# An antibody Fv against a core-binding domain

The target is a core-binding (CB) domain-containing protein from Hyphomicrobiaceae. Its site is a largely helical surface rich in charged side chains, with a few loop residues alongside.

Target sequence: MRKFNAENERVKRGYIDFLRHADGKSEATIDKCAAALNRFEESTGFKPFKNFYIEQAKRFKLKLERSRNPNSGEPLSVATRGATRRLVKVFFKWLAFRPGCRSKIHPADAEYFNLTAKDKAVAHAL

Starting Fv: VH: EVKLEESGGGLVQPGGSMKLSCAASGFTFSNYPMDWVRQSPEKGLEWVAEIFNKVSNYAIHYAESVKGRFTVSRDDSKSSVYLQMNSLRAEDTGIYYCSGSAGSYWGQGTLVTVSA VL: QVVLTQSPGIMSASPGEKVTITCSASSSVDDMYWFQQKPGTSPKLWIYSYSNLASGVPARFRGSGSGTSYSLTISRMEAEDAATYYCQQNYHEPITFGGGTKLEIK

Backbone model:
């Protein structure tokens, strides 16, 4: 049975509020962000976002390689996997400045989600 | 455009049952928790129930005032959330809203009147 | 559960007056949300993260506070601001709302 994390739900609500009201993102973009965060949270076993560390980003990359589109059942494309990691990276950059997280998350920690040169090369070949 | 539309309200006697529905469109329903919130002149806004998405194993929480009497459920294939209300009491009278996560999405509400 | 007590329950203000509505929590919360509701309509998110205005909210509104004490301020009352305002906390389960403040125009 999967765990639930109430603190993470409050954090996601705050980020969605930011995206919608301060950053002016479209509903389509917000949906992609929400999906990416849901995948990341599942990959950590619902550990608090504020306790993020590099091995979680590594495991997330591996989990995405095995993931499928929930609608089509097809494996996620390299481009989709890269975009998903980028969305989580941007979230962690935002999280680093959230009250209660500043002392636990450094903005540079978000860089653990960066695409590798290999990932970029495959995306361009497509 | 995001839309939430409640239905199923009406007049019911104390002890009766009623099922509310809320149909969602304009966003990816399956990514978000959904809430039921009710409103009455006496109590104002009162949270009733929350059902989380599939990733969170559809976790469910209820207000103490409705626990054991109300059942929340969702059907992601129909982008819908439901509230089955049993053993209704006069104090359950009010306008019932469904609300999307973040509180940015509210339906127009459906009136439930529990009266002898 | 966290009880939110709003004050005042009802108030009137003339156009141009400064309005302050308060929300007191029975235990400390890190955040507060405010909703505006006009008769016959659904609540609208007005202020999120205790101090940030939702999209489309006039700049005359301000949210402030911390811990157990939060407020919504209107620097210069306008007729369209007449509504009921609700605070909400989601820091401690369960989600709770204040009892509302009905703001009327004189």
């Amino acid at each position: 049975m999967r765990k639930f994390n109430a603190e993470n739900e409050r954090v996601k609500r705050g980020y969605i509020d930011f995206l919608r009201h301060a950053d002016g993102k479209s509903e389509a973009t917000i949906d992609k962000c929400a999906a990416a965060l849901n995948r990341f949270e599942e990959s950590t076993g619902f550990k608090p976002f504020k306790n993020f560390y590099i091995e979680q980003a590594k495991r997330f990359k591996l989990k995405l390689e095995r993931s499928r589109n929930p609608n089509s059942g097809e494996p996620l494309s390299v481009a989709t996997r890269g975009a998903t990691r980028r969305l989580v990276k941007v979230f962690f950059k935002w999280l680093a400045f959230r009250p209660g997280c500043r002392s636990k998350i450094h903005p540079a920690d978000a860089e653990y989600f960066n695409l590798t040169a290999k990932d970029k090369a495959v995306a361009h070949a497509l | 455009e995001v839309k939430l539309e409640e239905s199923g309200g009406g007049l019911v006697q104390p002890g009766g049952s009623m099922k509310l529905s809320c149909a969602a469109s304009g966003f990816t329903f399956s990514n978000y928790p959904m809430d039921w919130v009710r409103q009455s002149p006496e109590k104002g806004l009162e949270w009733v129930a929350e059902i989380f998405n599939k990733v969170s194993n559809y976790a469910i929480h209820y207000a103490e005032s409705v626990k054991g009497r109300f059942t929340v459920s969702r059907d992601d294939s129909k982008s819908s959330v439901y509230l089955q209300m049993n053993s209704l009491r006069a104090e359950d009278t009010g306008i019932y809203y469904c609300s999307g996560s973040a509180g940015s999405y509210w339906g127009q509400g459906t009136l439930v009147t529990v009266s002898a | 559960q966290v009880v939110l007590t709003q004050s005042p329950g009802i108030m009137s203000a003339s156009p141009g007056e400064k309005v302050t509505i308060t929300c007191s929590a029975s235990s400390s919360v890190d955040d507060m949300y405010w909703f505006q509701q006009k008769p016959g309509t659904s609540p609208k998110l007005w202020i999120y993260s205790y101090s940030n205005l939702a999209s489309g909210v006039p700049a005359r509104f301000r949210g402030s506070g911390s811990g157990t004490s939060y407020s919504l301020t209107i620097s210069r009352m306008e007729a369209e601001d007449a509504a009921t305002y609700y605070c909400q906390q989601n820091y401690h389960e369960p989600i709770t709302f204040g009892g509302g403040t009905k703001l009327e125009i004189k």

Residues are numbered sequentially along each chain. All structures and binding outcomes here are computed, not measured. Each round makes replacements in the best design so far, called the current lead.

## Across the VH loops

Round 1. What happens when VH V55E and S104H are combined? VH Val55 rests against target Asn38, Glu42 and Phe46, while VH Ser104 hydrogen-bonds to target Arg20.

Prediction: The pair is expected to reduce affinity sharply, and no reliable pose emerges. Glutamate might repel target Glu42, or histidine might crowd Arg20, but their effects cannot be separated.

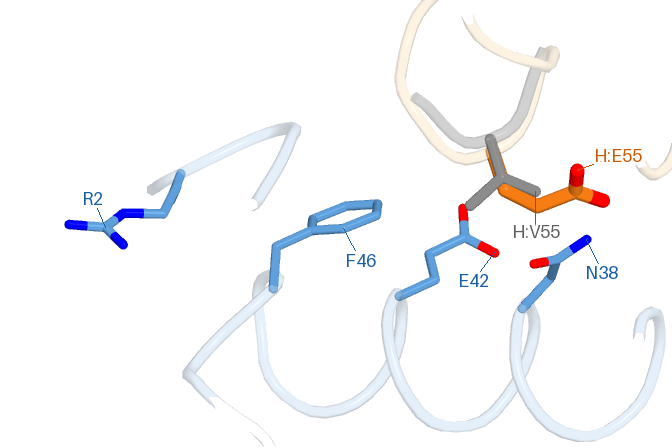
VH V55E near target Asn38, Glu42 and Phe46, with the old side chain gray, the new one orange and target residues blue. These views use one predicted model apiece and draw its polar contacts as dashes; the text counts only contacts that most of the models share.

Round 2. What does VH F27K do? In CDR-H1, Phe27 only grazes target Glu27 and Asp31.

Prediction: Predicted affinity is far lower, and the complex cannot be modelled with confidence. The contacts offer no explanation, since lysine would seem to suit these acidic neighbours.

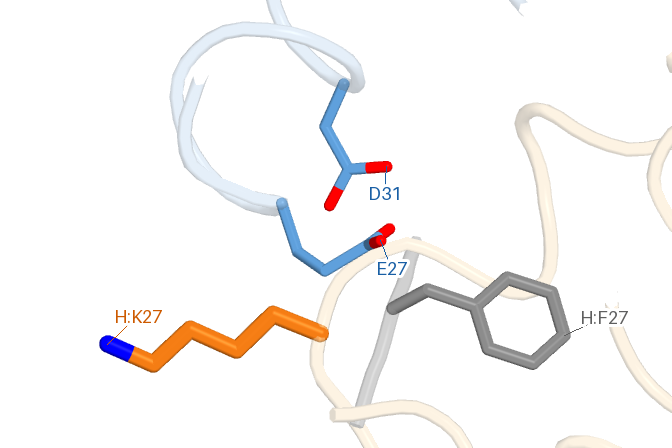
VH F27K, overlaid on the current lead's pose, beside target Glu27 and Asp31.

Round 3. How does VH G103S fare? In CDR-H3, Gly103 makes faint contact with target Arg13.

Prediction: Predicted affinity is higher, making this the current lead. Serine itself still only brushes Arg13, but the VH Ser101 backbone now hydrogen-bonds to target Arg20, and VH Ala102 meets target Ile16. Replacing a flexible glycine may settle the loop against the helix.

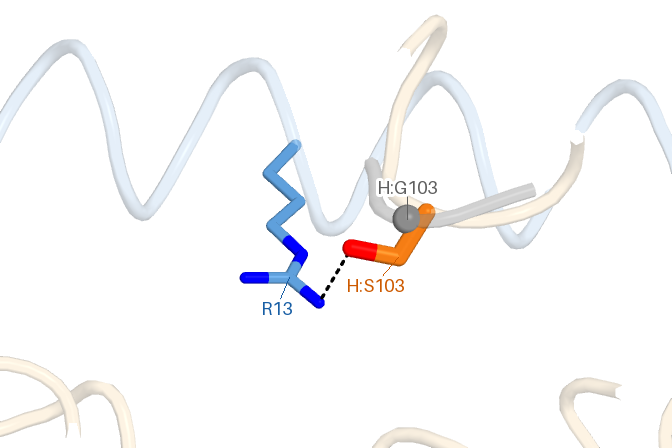
VH G103S beside target Arg13.

Round 4. What follows from VH S56N? In CDR-H2, Ser56 hydrogen-bonds to target Glu9.

Prediction: Modelled affinity is essentially unchanged, so the current lead stays. Asparagine instead bonds to the backbone of target Lys3 and leans on target Phe4, perhaps an even trade.

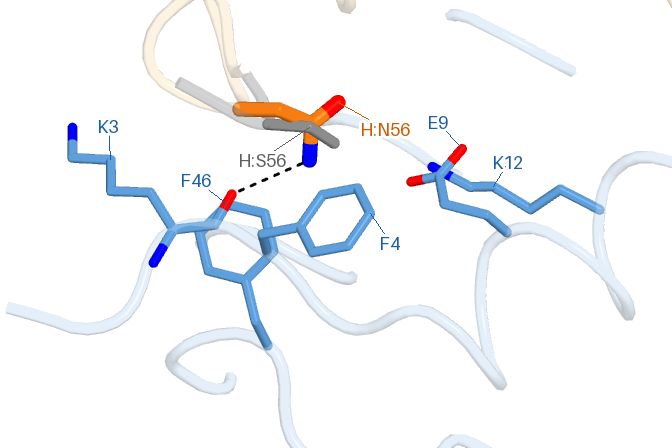
VH S56N near target Lys3, Phe4 and Glu9.

Round 5. What do VH F27W and Y32I do together? VH Phe27 skims target Glu27 and Asp31. VH Tyr32 lies against target Ile16 and Ala34 and hydrogen-bonds to Asp31.

Prediction: Predicted affinity is much lower, with no dependable pose. Isoleucine cannot supply tyrosine's hydroxyl, and tryptophan may distort the loop. Either could be responsible.

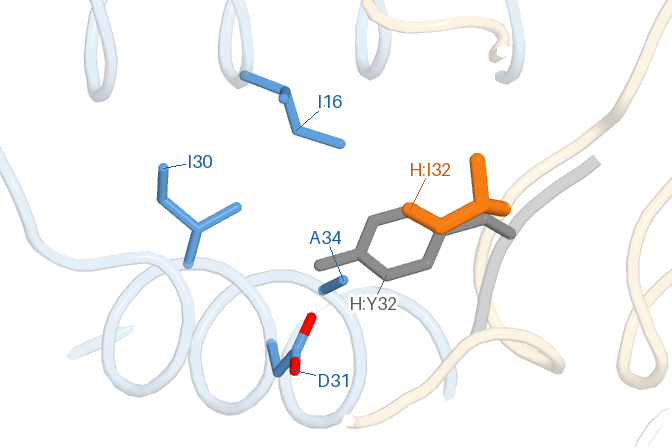
VH Y32I among target Ile16, Asp31 and Ala34.

## CDR-H2 and CDR-H1

Round 6. How does the Fv respond to VH N53E with N57D? VH Asn53 is in marginal contact with target Asn38, and VH Asn57 sits against target Lys3.

Prediction: These replacements are expected to enhance affinity, and both enter the current lead. VH Glu53 forms a salt bridge with target Lys12, despite lying near target Glu9 and Glu41. VH Asp57 forms another with target Lys3, and VL Asn90 gains contact with target Arg10. Charge pairing plausibly helps, though this round cannot divide the credit.

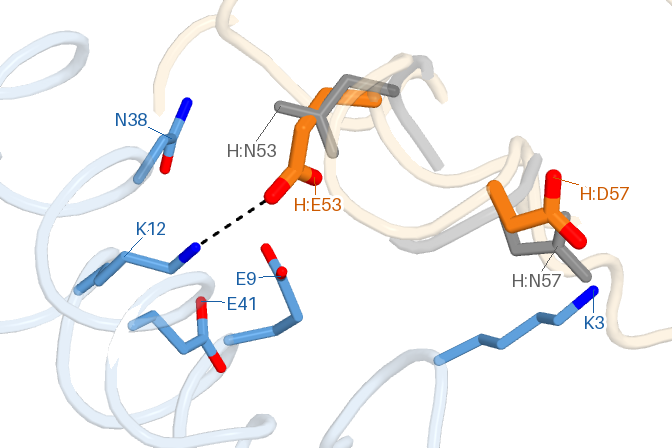
VH N53E and N57D near target Lys3, Glu9, Lys12 and Glu41.

Round 7. What does VH F27K do in this background? VH Phe27 now just grazes target Asp31.

Prediction: Predicted affinity is higher, and the variant becomes the current lead. Lysine forms salt bridges with target Glu27 and Asp31, apparently outweighing its closeness to target Arg20 and some lost contacts from VH Val2 and Thr28. The contrast with round 2 suggests that the intervening replacements steady a pose in which lysine can use these acids.

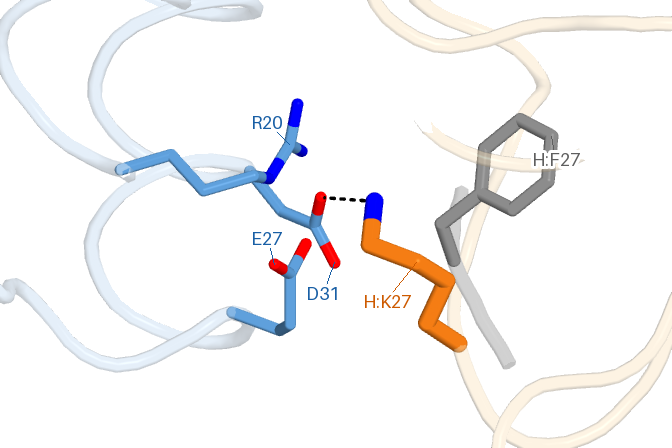
VH F27K among target Arg20, Glu27 and Asp31.

## Loops from both chains

Round 8. What comes of pairing VH P33N with VL S55M? VH Pro33 hardly reaches target Glu9, while the VL Ser55 backbone hydrogen-bonds to target His21.

Prediction: A large reduction in affinity is expected, and the pose becomes uncertain. Losing proline could loosen CDR-H1, or methionine could crowd His21; neither is tested alone.

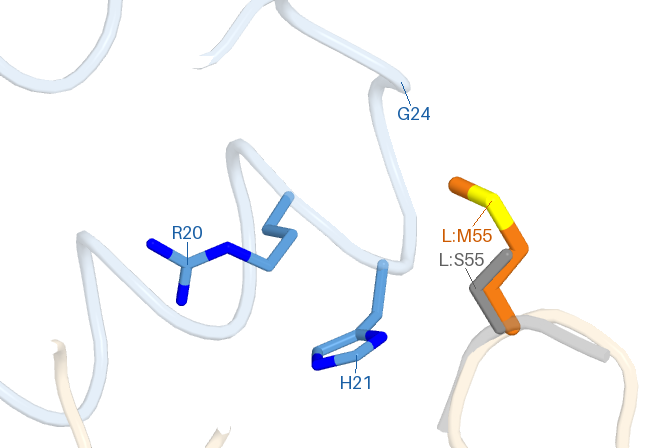
VL S55M near target Arg20 and His21.

Round 9. What is the effect of VH D57G? In the current lead, Asp57 rests on target Lys3, although the salt bridge no longer appears.

Prediction: Predicted affinity holds about level, and aspartate is kept. Glycine scarcely contacts Lys3, while VH Glu53 gains contact with target Asn38. The acid at VH 57 seems dispensable here.

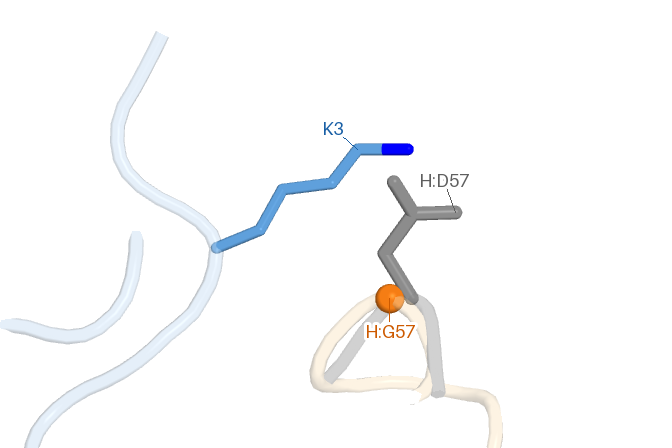
VH D57G beside target Lys3.

## The VL side

Round 10. Does VL E93P alter binding? In CDR-L3, Glu93 lightly brushes target Phe4 and Ala6.

Prediction: No clear shift in affinity is expected, so the current lead stands. Proline makes only a glancing contact with target Arg10, suggesting a peripheral position.

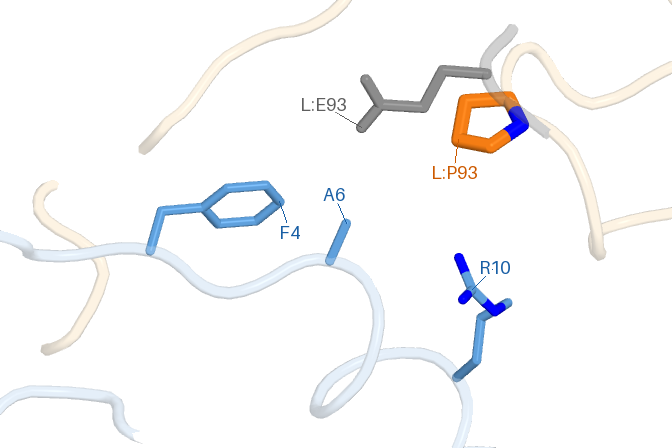
VL E93P near target Phe4, Ala6 and Arg10.

Round 11. What about VL Y91W? Tyr91 hydrogen-bonds through its backbone to target Arg10.

Prediction: Computed affinity stays much the same, and tyrosine remains. Tryptophan keeps the backbone bond and lies against Arg10, while VH Ser56 loses its bond to target Glu9. The gain and loss may cancel.

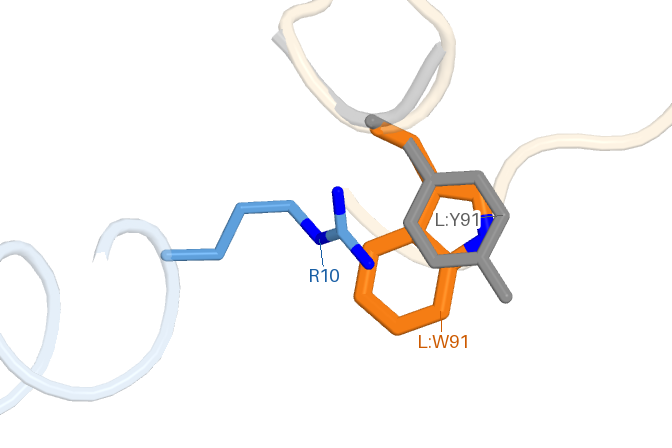
VL Y91W beside target Arg10.

Round 12. How do VL Y48N and A54L act together? The framework residue VL Tyr48 covers target Asp17 and His21, and VL Ala54 in CDR-L2 also touches His21.

Prediction: Predicted affinity is far lower. Leucine still meets His21, but asparagine reaches only Asp17. VL Leu45 and Ser55 lose their contacts with His21, and VH Ser103 loses a hydrogen bond to target Arg13 that the current lead makes. The snug fit around His21 seems disrupted, whether by the missing ring, the bulkier leucine or both.

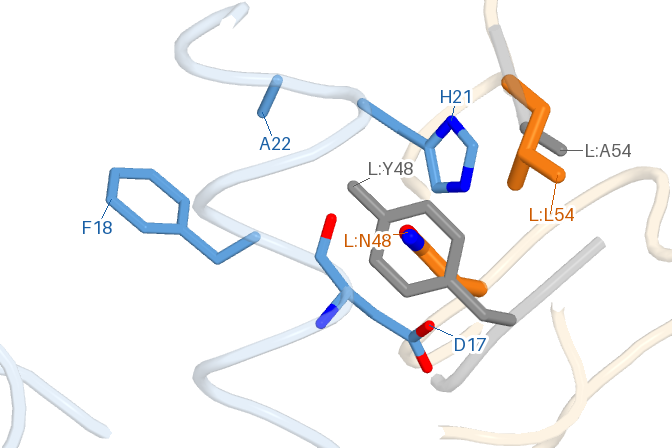
VL Y48N and A54L near target Asp17 and His21.

Round 13. How does VL E93M compare? Glu93 has only its light contacts with target Phe4 and Ala6.

Prediction: The replacement is expected to leave affinity about where it is, and is not retained. Methionine makes no lasting target contact, again suggesting that this position contributes little.

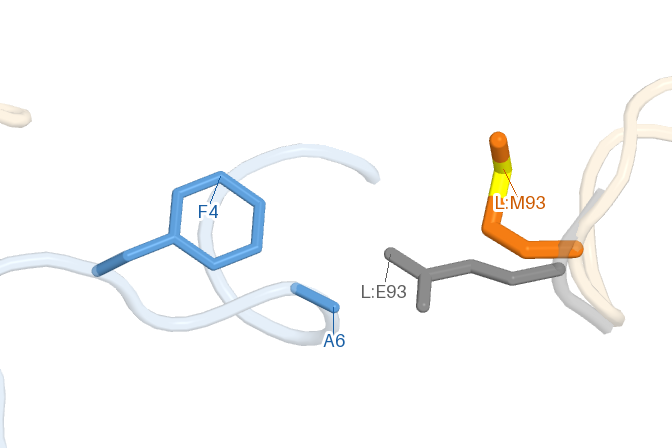
VL E93M near target Phe4 and Ala6.

## The tip of CDR-H2

Round 14. What does VH V55Q do? Val55 sits against target Asn38, Glu42 and Phe46.

Prediction: Predicted affinity is comparable, so valine stays. Glutamine keeps only the Asn38 contact, and VH Glu53 also meets that residue. Valine's wider contacts appear inessential, but this neutral replacement does not settle whether glutamate caused the drop in round 1.

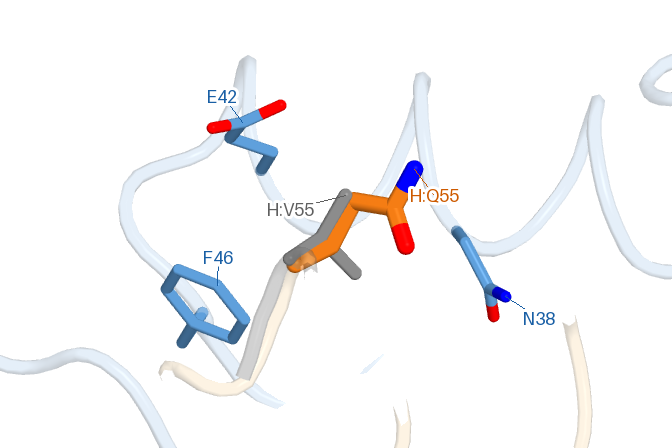
VH V55Q near target Asn38, Glu42 and Phe46.

## The whole interface

The best design is the one from round 7, carrying VH F27K, N53E, N57D and G103S. Its modelled pose is confident, and its predicted affinity is much higher than that of the starting Fv.

Final Fv: VH: EVKLEESGGGLVQPGGSMKLSCAASGKTFSNYPMDWVRQSPEKGLEWVAEIFEKVSDYAIHYAESVKGRFTVSRDDSKSSVYLQMNSLRAEDTGIYYCSGSASSYWGQGTLVTVSA VL: QVVLTQSPGIMSASPGEKVTITCSASSSVDDMYWFQQKPGTSPKLWIYSYSNLASGVPARFRGSGSGTSYSLTISRMEAEDAATYYCQQNYHEPITFGGGTKLEIK

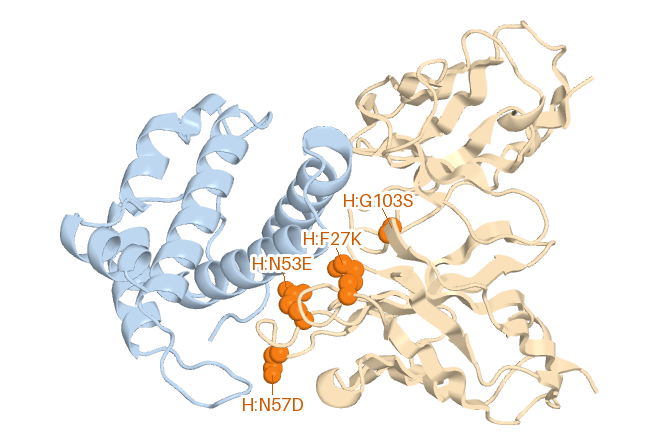
The final complex, with the target pale blue, the binder pale orange and side chains that differ from the start as orange spheres.

The predictions favor serine over glycine at VH 103, within a CDR-H3 that hydrogen-bonds to target Arg13 and Arg20. They also favor complementary charges: an acid at VH 53 facing target Lys12, though tested only alongside Asp57, and lysine at VH 27 facing target Glu27 and Asp31, though only with the earlier replacements in place.

The models support keeping aromatic VH Tyr32 against target Ile16, Asp31 and Ala34, and aromatic VL Tyr48 with small VL Ala54 and Ser55 around target His21. VH 55, 56 and 57 and VL 91 and 93 tolerate the single replacements tried, without predicted gain. The changes to avoid are those that disturb the His21 cluster, VH Tyr32, Pro33 or Ser104, or put an acid at VH 55, bearing in mind that each of these cautions rests on paired replacements.